Scientist: The target is a DUF6818 domain-containing protein from Phytophthora, possibly just one domain of it, and the binder is a nanobody.

Target sequence: MVQRGRRAGYHNYSVNEQMLLCTVAAEVKPLGRNMWEEVALEYNSRRGRSWLERDYDSLRRKFRNLYGKTKPTGNNDGFPPKLRPIALAHEVQYAIEMKGGAHVA

Starting nanobody: QVQLVESGGGLVQAGGSLRLSCAASGSISSIFIMGWYRQAPGKERELVAAIGSLSGRTYYADSVKGRFTISRDNAKNTVYLQMNSLKPEDTAVYYCAADDSLTLERYWGQGTQVTVSS

Structure prediction before any mutation:
């Protein structure tokens, strides 16, 4: 056994995977687990042929990881490509919160 | 699919101000971030400022913080760059850019020249 434990098959999300995740999340605007299962169905139906299938929990955790990244430094680095998914995740999370606020109200 | 039209560039004395505009048209419903980049002669294009299309969250290069303000008029699908306290080192061609989540493309305008004289 070369792989350690239950992390066999765990892979980082590529930029394209991150962009698809955020795009699907923008369309669904998930407020709870059932809607994250909807995100998973849609993500997996659109994923690239070589991409791993992702369950709803992996997608939800990755999304929270993306929008939880803060502080783009901007210190003459410009806007590096890996920050595009982070910026999109922030916009999507804002939309989700607006939907949730209208729902609560 | 996305067209960006910049305006507002020109010649200005150091310490002066300019306001750039960038109007977006076409298939713009999936644009999630818009911004301004600049390129001075012999240098690479660099980010100046960006704004989130929905949240209005702003991003600035350190060299312009406190002097430049990016803003958006949602009704017009237009972003602005207010440039105050201009310095000769701000001289560059300024480009509007928009990032699309569906096509994964970054769209660019044609650029507008800003020249700051001492």
């Amino acid at each position: 056994m070369v792989q350690r434990g239950r992390r066999a098959g765990y892979h980082n999300y590529s930029v394209n995977e991150q962009m698809l995740l955020c795009t699907v999340a923008a369309e669904v605007k998930p407020l709870g687990r059932n809607m994250w299962e909807e995100v998973a169905l849609e993500y997996n139906s659109r994923r690239g042929r070589s991409w791993l299938e992702r369950d709803y929990d992996s997608l939800r955790r990755k999304f929270r990881n993306l929008y939880g990244k803060t502080k783009p430094t901007g210190n003459n680095d410009g806007f590096p490509p890996k920050l595009r998914p982070i910026a999109l995740a922030h916009e999507v999370q804002y939309a989700i919160e607006m939907k949730g606020g209208a729902h609560v109200a | 699919q996305v067209q960006l039209v910049e305006s507002g560039g020109g010649l200005v004395q150091a310490g002066g101000s300019l306001r750039l505009s960038c109007a977006a048209s076409g298939s713009i419903s999936s644009i999630f971030i818009m911004g301004w980049y600049r390129q001075a002669p012999g240098k690479e294009r660099e980010l100046v400022a960006a704004i989130g299309s929905l949240s209005g969250r702003t991003y600035y290069a350190d060299s312009v913080k406190g002097r430049f303000t990016i803003s958006r008029d949602n009704a017009k699908n237009t972003v602005y760059l207010q440039m105050n306290s201009l310095k000769p080192e701000d001289t560059a061609v300024y480009y509007c850019a928009a990032d699309d989540s569906l096509t994964l493309e970054r769209y660019w305008g044609q650029g507008t020249q800003v020249t700051v004289s001492s």

Numbering runs sequentially along each chain. How does this design sit?

Colleague: Every structure and binding outcome here is a prediction from a modelled interface, not a measurement. In CDR1, Phe32 rests against the target's Met19, Arg84, Ala87 and Leu88. In CDR2, Leu54 and Ser55 hydrogen-bond to target Glu91 and lean on Tyr94 of the same helix. CDR3 reaches the target's Met19, Thr23 and Arg84, while the binder's Leu47 and Tyr59 meet Phe79 in a target loop.

Scientist: With that as the baseline, does a mutant carrying F32S, I33V and S55G retain, exceed or fall short of its binding?

Colleague: It is predicted to fall far short, and no reliable pose emerges. Serine gives up the broad hydrophobic face of Phe32, and glycine removes the hydroxyl that bonds to target Glu91. Ile33 only grazes target Ala87, but the three effects cannot be separated.

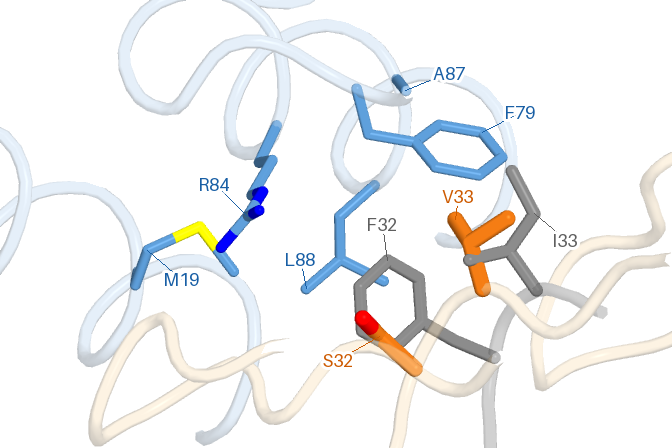
F32S and I33V near target Met19, Arg84, Ala87 and Leu88, with old side chains gray, new ones orange and target residues blue. Each close-up shows one of several predicted models, with close polar atoms joined by dashes; a bond that most other predictions lack is treated as absent in the text.

Scientist: Is it true that L54F, S55F and L102V would leave binding unaffected?

Colleague: No, predicted binding drops sharply, with no dependable pose. Leu54 and Ser55 lie against the target helix bearing Glu91, so two phenyl rings may crowd it, and Phe55 has no hydroxyl to offer. Leu102 has little contact to lose, just brushing target Thr23.

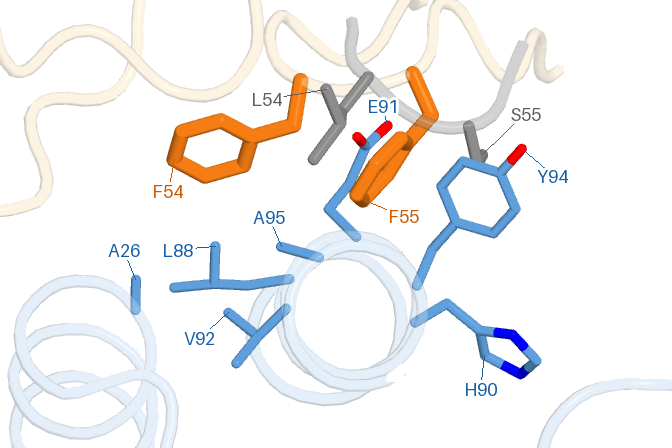
L54F and S55F beside target Glu91, Tyr94 and Ala95.

Scientist: Does S55T alone weaken binding?

Colleague: Yes, the prediction is weaker. Ser55 bonds to target Glu91 through both backbone and side chain. Threonine keeps a hydroxyl, so perhaps its extra methyl fits poorly in this arrangement, but the mutant's pose is too uncertain to tell.

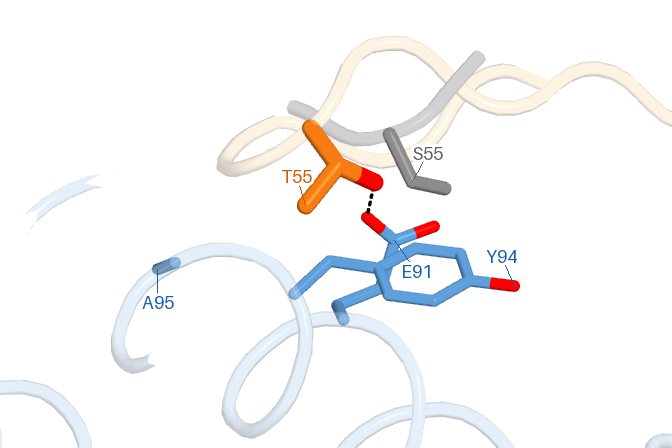
S55T with target Glu91, Tyr94 and Ala95.

Scientist: How do I33L, G52F and L104M change affinity?

Colleague: They are predicted to raise it, and this mutant becomes the baseline. Gly52 hardly reaches target Glu91, whereas Phe52 lies against the target's Phe79, Ala87 and Glu91, plausibly filling empty space. Leu33 also meets Phe79. Met104 keeps the contact with target Met19 and the backbone bond to target Arg84, and adds target Val15.

The nanobody shifts too. Framework Leu47 gains a hydrogen bond to target Asn76, backbone to backbone. Phe32 leaves target Ala87, and Leu54 trades its Glu91 bond and Tyr94 contact for packing against target Glu91 and Val92. No single replacement can take the credit.

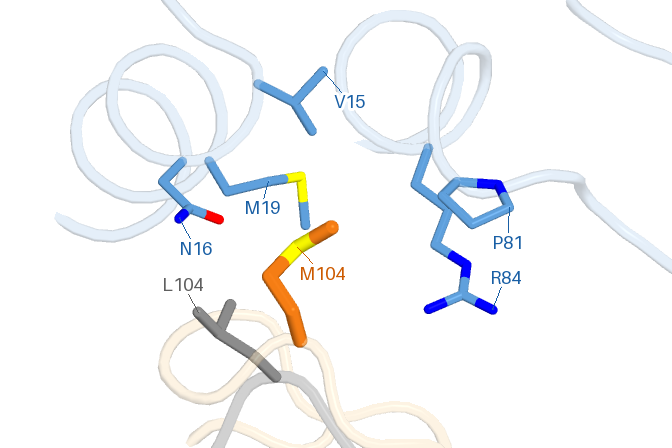
L104M among target Val15, Met19, Pro81 and Arg84.

Scientist: Estimate whether F52Y improves, impairs or maintains binding.

Colleague: It is expected to impair it severely, and no trustworthy pose remains. Tyrosine adds only a hydroxyl, which suggests that the space between target Phe79, Ala87 and Glu91 lacks either room or a well-placed partner for that polar tip.

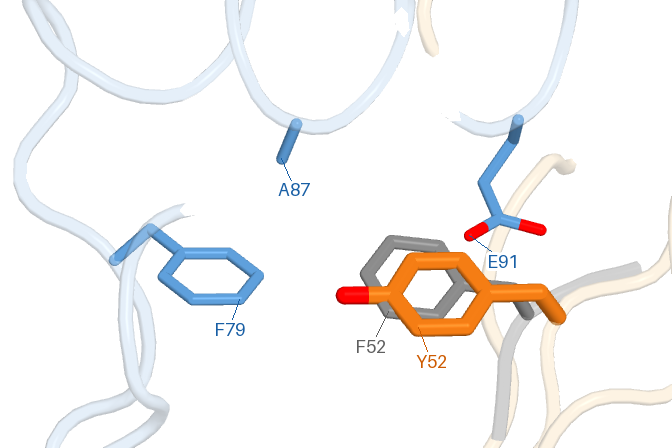
F52Y among target Phe79, Ala87 and Glu91.

Scientist: On this baseline, does S55T sacrifice binding strength?

Colleague: No, predicted strength improves greatly, and Thr55 joins the baseline. It loses serine's backbone bond to target Glu91 but keeps the side-chain bond, and presses against both Glu91 and nearby Tyr94. Leu54 gains target Ala26 and Ala95, and Met104 gains target Pro81. The same replacement hurts the starting design, so its value depends on context. Perhaps the shifted pose gives the methyl somewhere to sit.

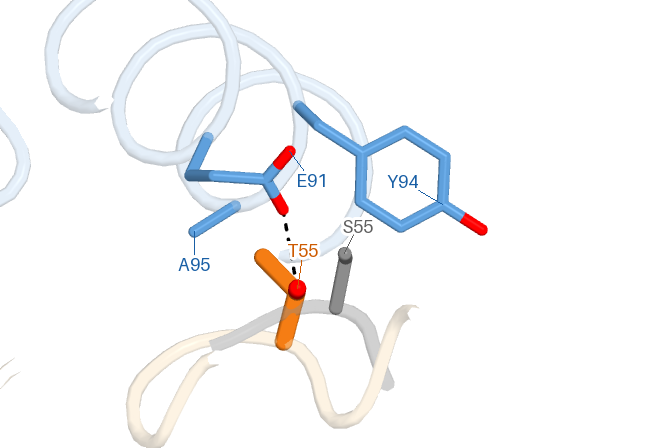
S55T beside target Glu91, Tyr94 and Ala95.

Scientist: Does F52K with T55S match, exceed or fall short of the baseline?

Colleague: Its computed binding falls far short, without a settled pose. Lysine might seem suited to target Glu91, but it puts a charge where a ring meets the target's nonpolar Phe79 and Ala87. T55S also undoes the previous gain, so both may contribute.

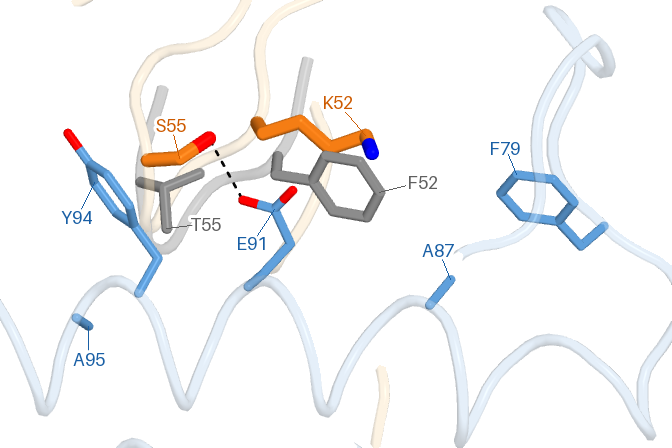
F52K and T55S near target Phe79, Ala87, Glu91 and Tyr94.

Scientist: Would L33V and S101L leave binding unaffected?

Colleague: No, modelled binding drops steeply, and the pose is unresolved. Leucine cannot make the side-chain hydrogen bond that Ser101 forms with target Thr23, and the shorter valine may not reach target Phe79 as Leu33 does.

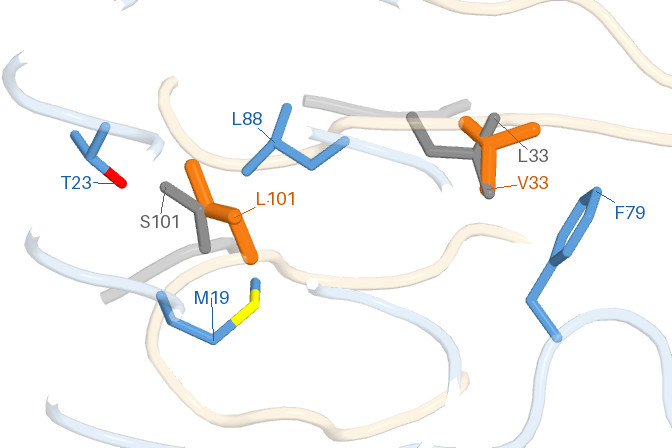
S101L and L33V with target Met19, Thr23, Phe79 and Leu88.

Scientist: Does L54R weaken binding?

Colleague: Yes, greatly, according to the prediction. Leu54 nestles among target Ala26, Glu91, Val92 and Ala95. The mutant has no credible pose, but I infer that this mostly nonpolar patch suits a long, charged side chain poorly, despite the glutamate.

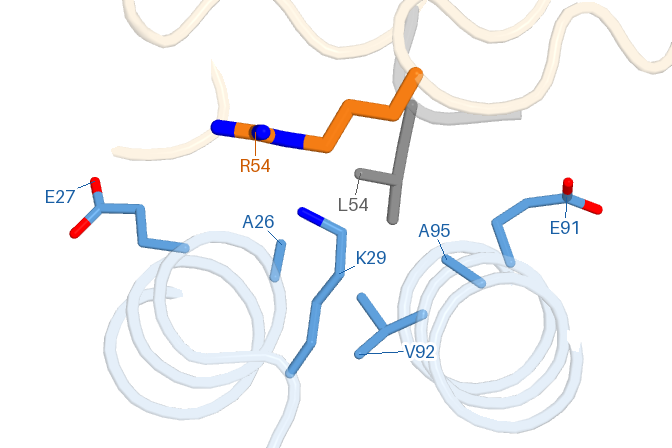
L54R near target Ala26, Glu91, Val92 and Ala95.

Scientist: What do F32V, L54V and L102Y do to affinity?

Colleague: They lower predicted affinity a great deal. Val32 keeps target Leu88 but loses Met19 and Arg84, and Val54 retains only target Glu91. Leu102 lies against target Leu20 and Thr23 in the baseline, whereas Tyr102 finds no lasting contact. The valines seem too short, though all three sites lose packing together.

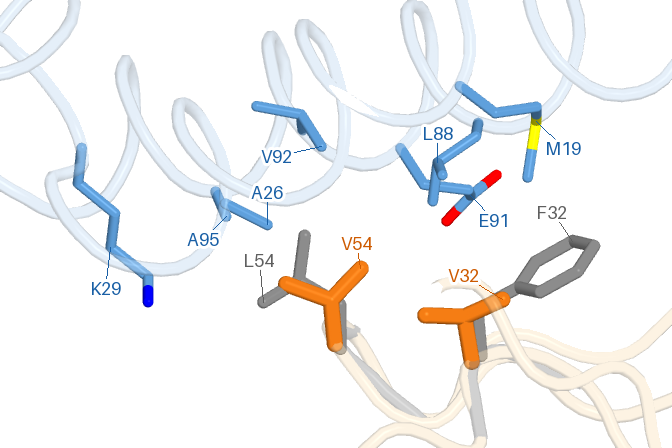
L54V and F32V with target Met19, Ala26, Leu88, Glu91 and Val92.

Scientist: Would you expect L33G and L54I to improve, impair or maintain binding?

Colleague: I expect them to impair it badly, and the nanobody cannot be placed reliably. Glycine deletes the side chain touching target Phe79. Isoleucine is as hydrophobic as Leu54 but branches nearer the backbone, which may fit less well beside target Val92 and Ala95.

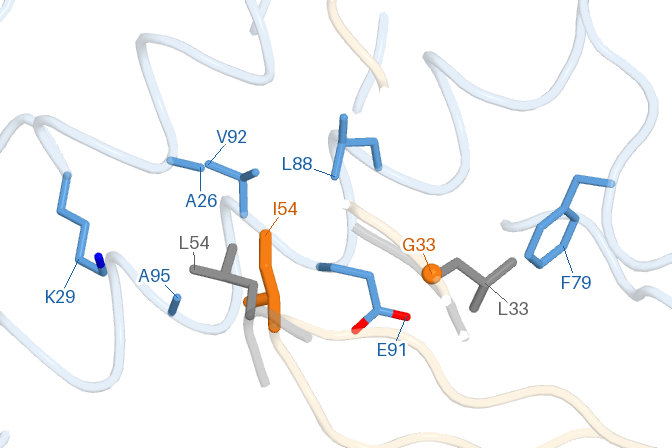
L54I and L33G near target Ala26, Phe79, Val92 and Ala95.

Scientist: Do R57S, Y59F and D99F sacrifice binding strength?

Colleague: Yes, much of the predicted strength goes, along with any clear pose. In the baseline, Arg57 forms a salt bridge with target Glu91 and lies along target Tyr94, which serine is unlikely to replace. Tyr59 and Asp99 only skim target Gly74 and Arg84, respectively, so R57S is the natural suspect, though it is not isolated.

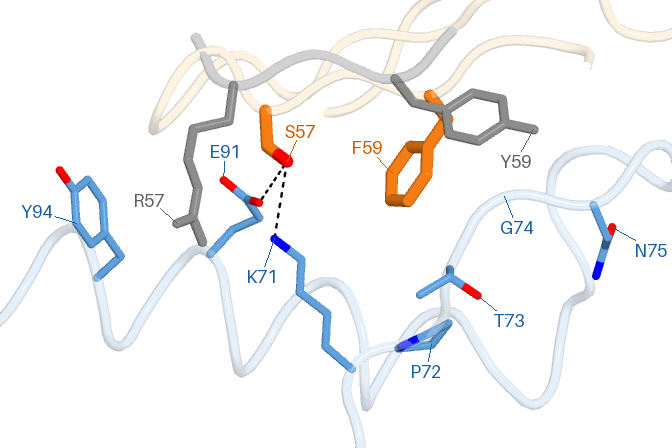
Y59F and R57S with target Lys71, Gly74, Glu91 and Tyr94.

Scientist: Determine whether M104L retains, exceeds or falls short of the baseline's binding.

Colleague: It roughly retains the predicted binding, and the baseline keeps Met104. Leucine loses target Pro81 but preserves the contacts with target Val15 and Met19 and the backbone bond to Arg84. Either hydrophobic chain seems adequate, hinting that the earlier gain owes more to I33L, G52F or both.

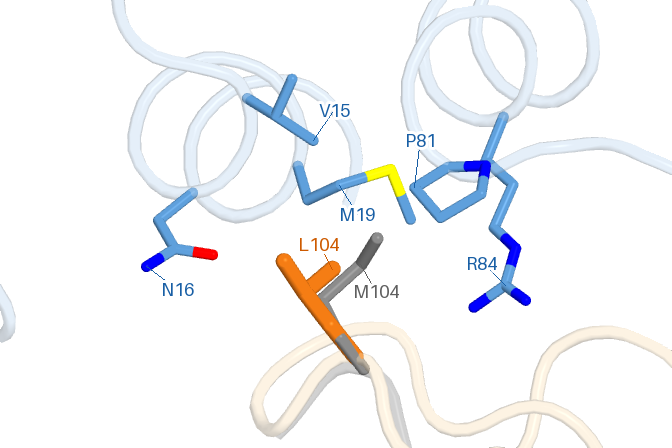
M104L among target Val15, Met19, Pro81 and Arg84.

Scientist: Is it true that R57G and S101T would make no difference to binding?

Colleague: No, computed binding drops heavily. Thr101 keeps the hydrogen bond to target Thr23 and even adds target Met19. Gly57, however, loses the salt bridge and the packing against target Glu91 and Tyr94. That again points toward the arginine, without clearing S101T.

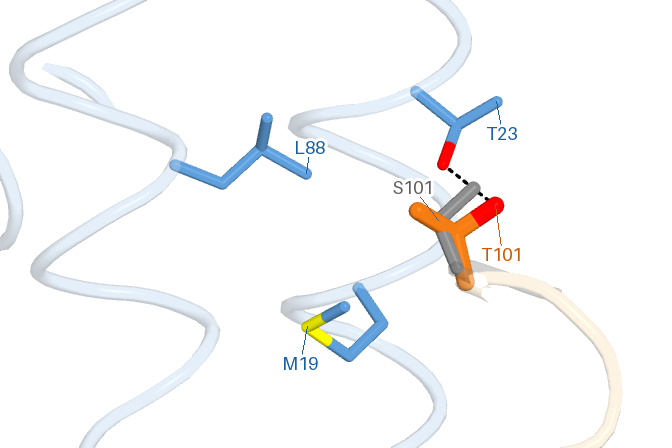
S101T beside target Met19, Thr23 and Leu88.

Scientist: Do F52M, T55S and R106I weaken binding?

Colleague: Yes, the predicted loss is large. Met52 misses target Phe79, and Ser55 exchanges packing against target Glu91 for a backbone bond. Ile106 touches target Arg84 without arginine's like charge, but gives up a hydrogen bond to the backbone of target Asp77. The pose shifts and some starting contacts return, while Phe32 loses target Met19 and Arg84, and Leu54 loses target Ala26. Any relief from repulsion appears outweighed.

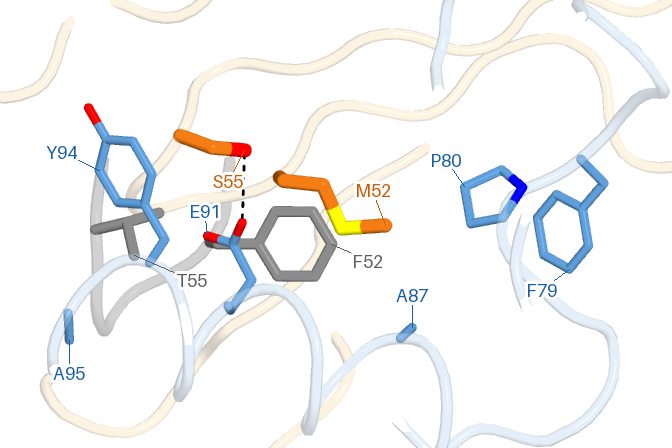
F52M and T55S near target Phe79, Ala87, Glu91 and Tyr94.

Scientist: How does F32W with F52M change affinity?

Colleague: It lowers the modelled affinity. Trp32 keeps phenylalanine's partners and adds target Phe79 and Ala87, while Met52 touches target Phe79 and Glu91 but loses Ala87. The contacts alone do not explain the decline. A flexible methionine may fill the space less well than a ring.

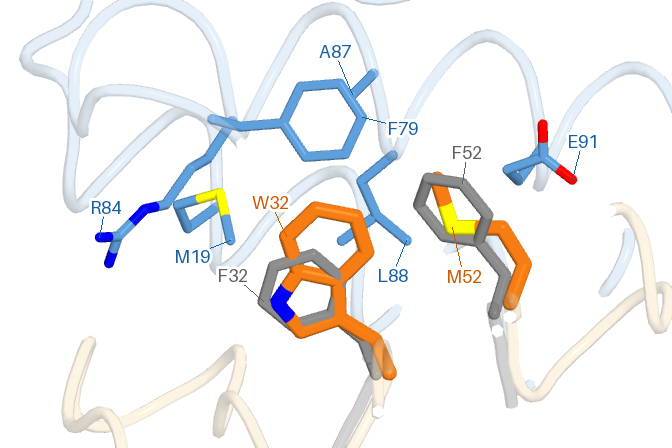
F32W and F52M among target Met19, Phe79, Ala87 and Glu91.

Scientist: Estimate whether F32K, Y59W and S101N improve, impair or maintain binding.

Colleague: They are predicted to impair it greatly, leaving no convincing pose. Lysine brings charge to where Phe32 meets target Met19 and Leu88, and asparagine may not reproduce serine's bond to target Thr23. Tryptophan adds bulk where Tyr59 just reaches target Gly74. Any of these could contribute.

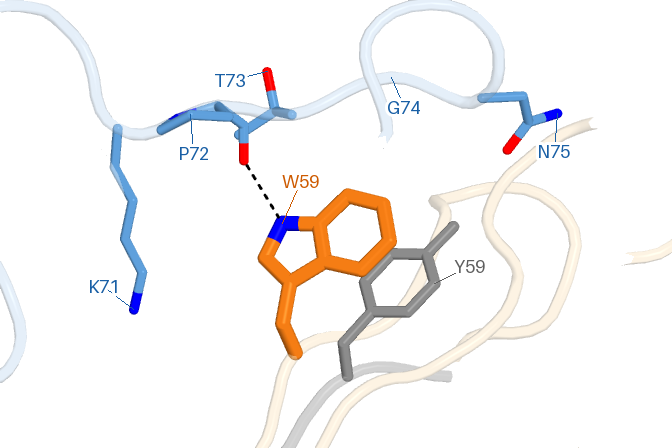
Y59W beside target residues Lys71 through Asn75.

Scientist: Do S30N and L102I cost any binding strength?

Colleague: No, predicted strength improves, and both enter the baseline. Ser30 has no persistent partner, while Asn30 lightly brushes the target's polar Thr23, Glu27 and Arg46. Ile102 meets target Leu20 and Thr23 just as leucine does. Longer polar reach or a snugger shape might help, but these small differences do not settle why.

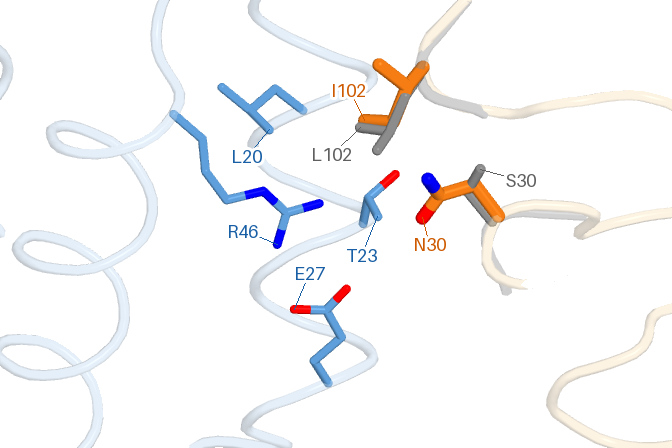
L102I and S30N with target Leu20, Thr23, Glu27 and Arg46.

Scientist: Does a mutant with L33N, Y59S and R106F retain, exceed or fall short of that binding?

Colleague: It falls far short in the prediction, with no well-defined pose. Asparagine makes a partner of target Phe79 polar, and serine removes a ring that now rests on target Thr73. Phenylalanine cannot keep the hydrogen bond and salt bridge that Arg106 makes with target Asp77. All three plausibly loosen the hold on the same target loop.

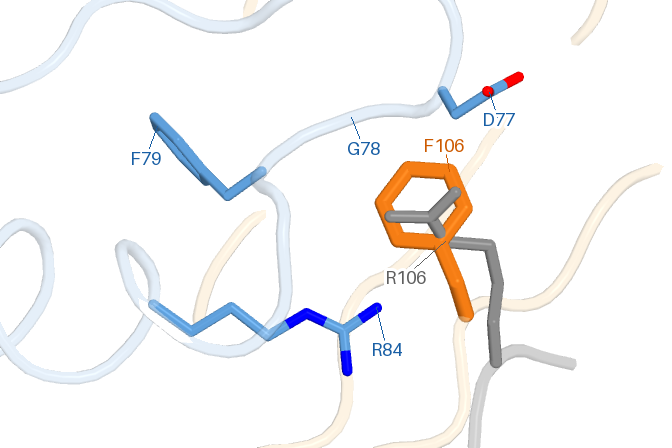
R106F near target Asp77, Gly78, Phe79 and Arg84.

Scientist: Which design comes out best overall?

Colleague: The one carrying S30N, I33L, G52F, S55T, L102I and L104M. It is predicted to bind far better than the start, and its interface is modelled with confidence.

Final nanobody: QVQLVESGGGLVQAGGSLRLSCAASGSISNIFLMGWYRQAPGKERELVAAIFSLTGRTYYADSVKGRFTISRDNAKNTVYLQMNSLKPEDTAVYYCAADDSITMERYWGQGTQVTVSS

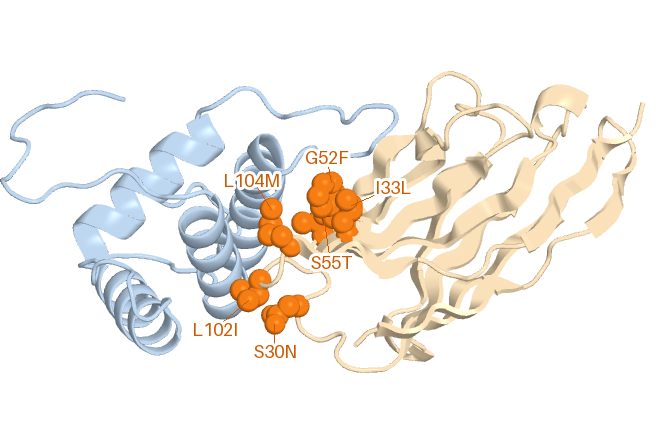
The whole final complex, with the target pale blue, the binder pale orange and side chains that differ from the start as orange spheres.

Scientist: So what does this target want from a binder?

Colleague: The predictions favor closely fitted hydrophobic side chains at the center. The binder's Phe52 and Leu33 share target Phe79, Phe32 covers target Met19 and Leu88, and Leu54 fits against target Ala26, Val92 and Ala95. In CDR3, Ile102 meets target Leu20, and either methionine or leucine serves at 104.

Around these, they favor specific polar partners: Thr55 and Arg57 for target Glu91, a small hydroxyl side chain at 101 for target Thr23, and Arg106 for target Asp77, with the Leu47 backbone bonded to target Asn76. Several of these preferences rest on combined replacements, so they are less certain.

The clearest things to avoid are an added hydroxyl on the ring at 52 and arginine at 54. Mutants that shrink 32, 33, 54 or 57 also fare poorly, though always alongside other changes. Judge each replacement in context, since threonine at 55 is favored here only after the replacements at 33, 52 and 104 shift the modelled pose.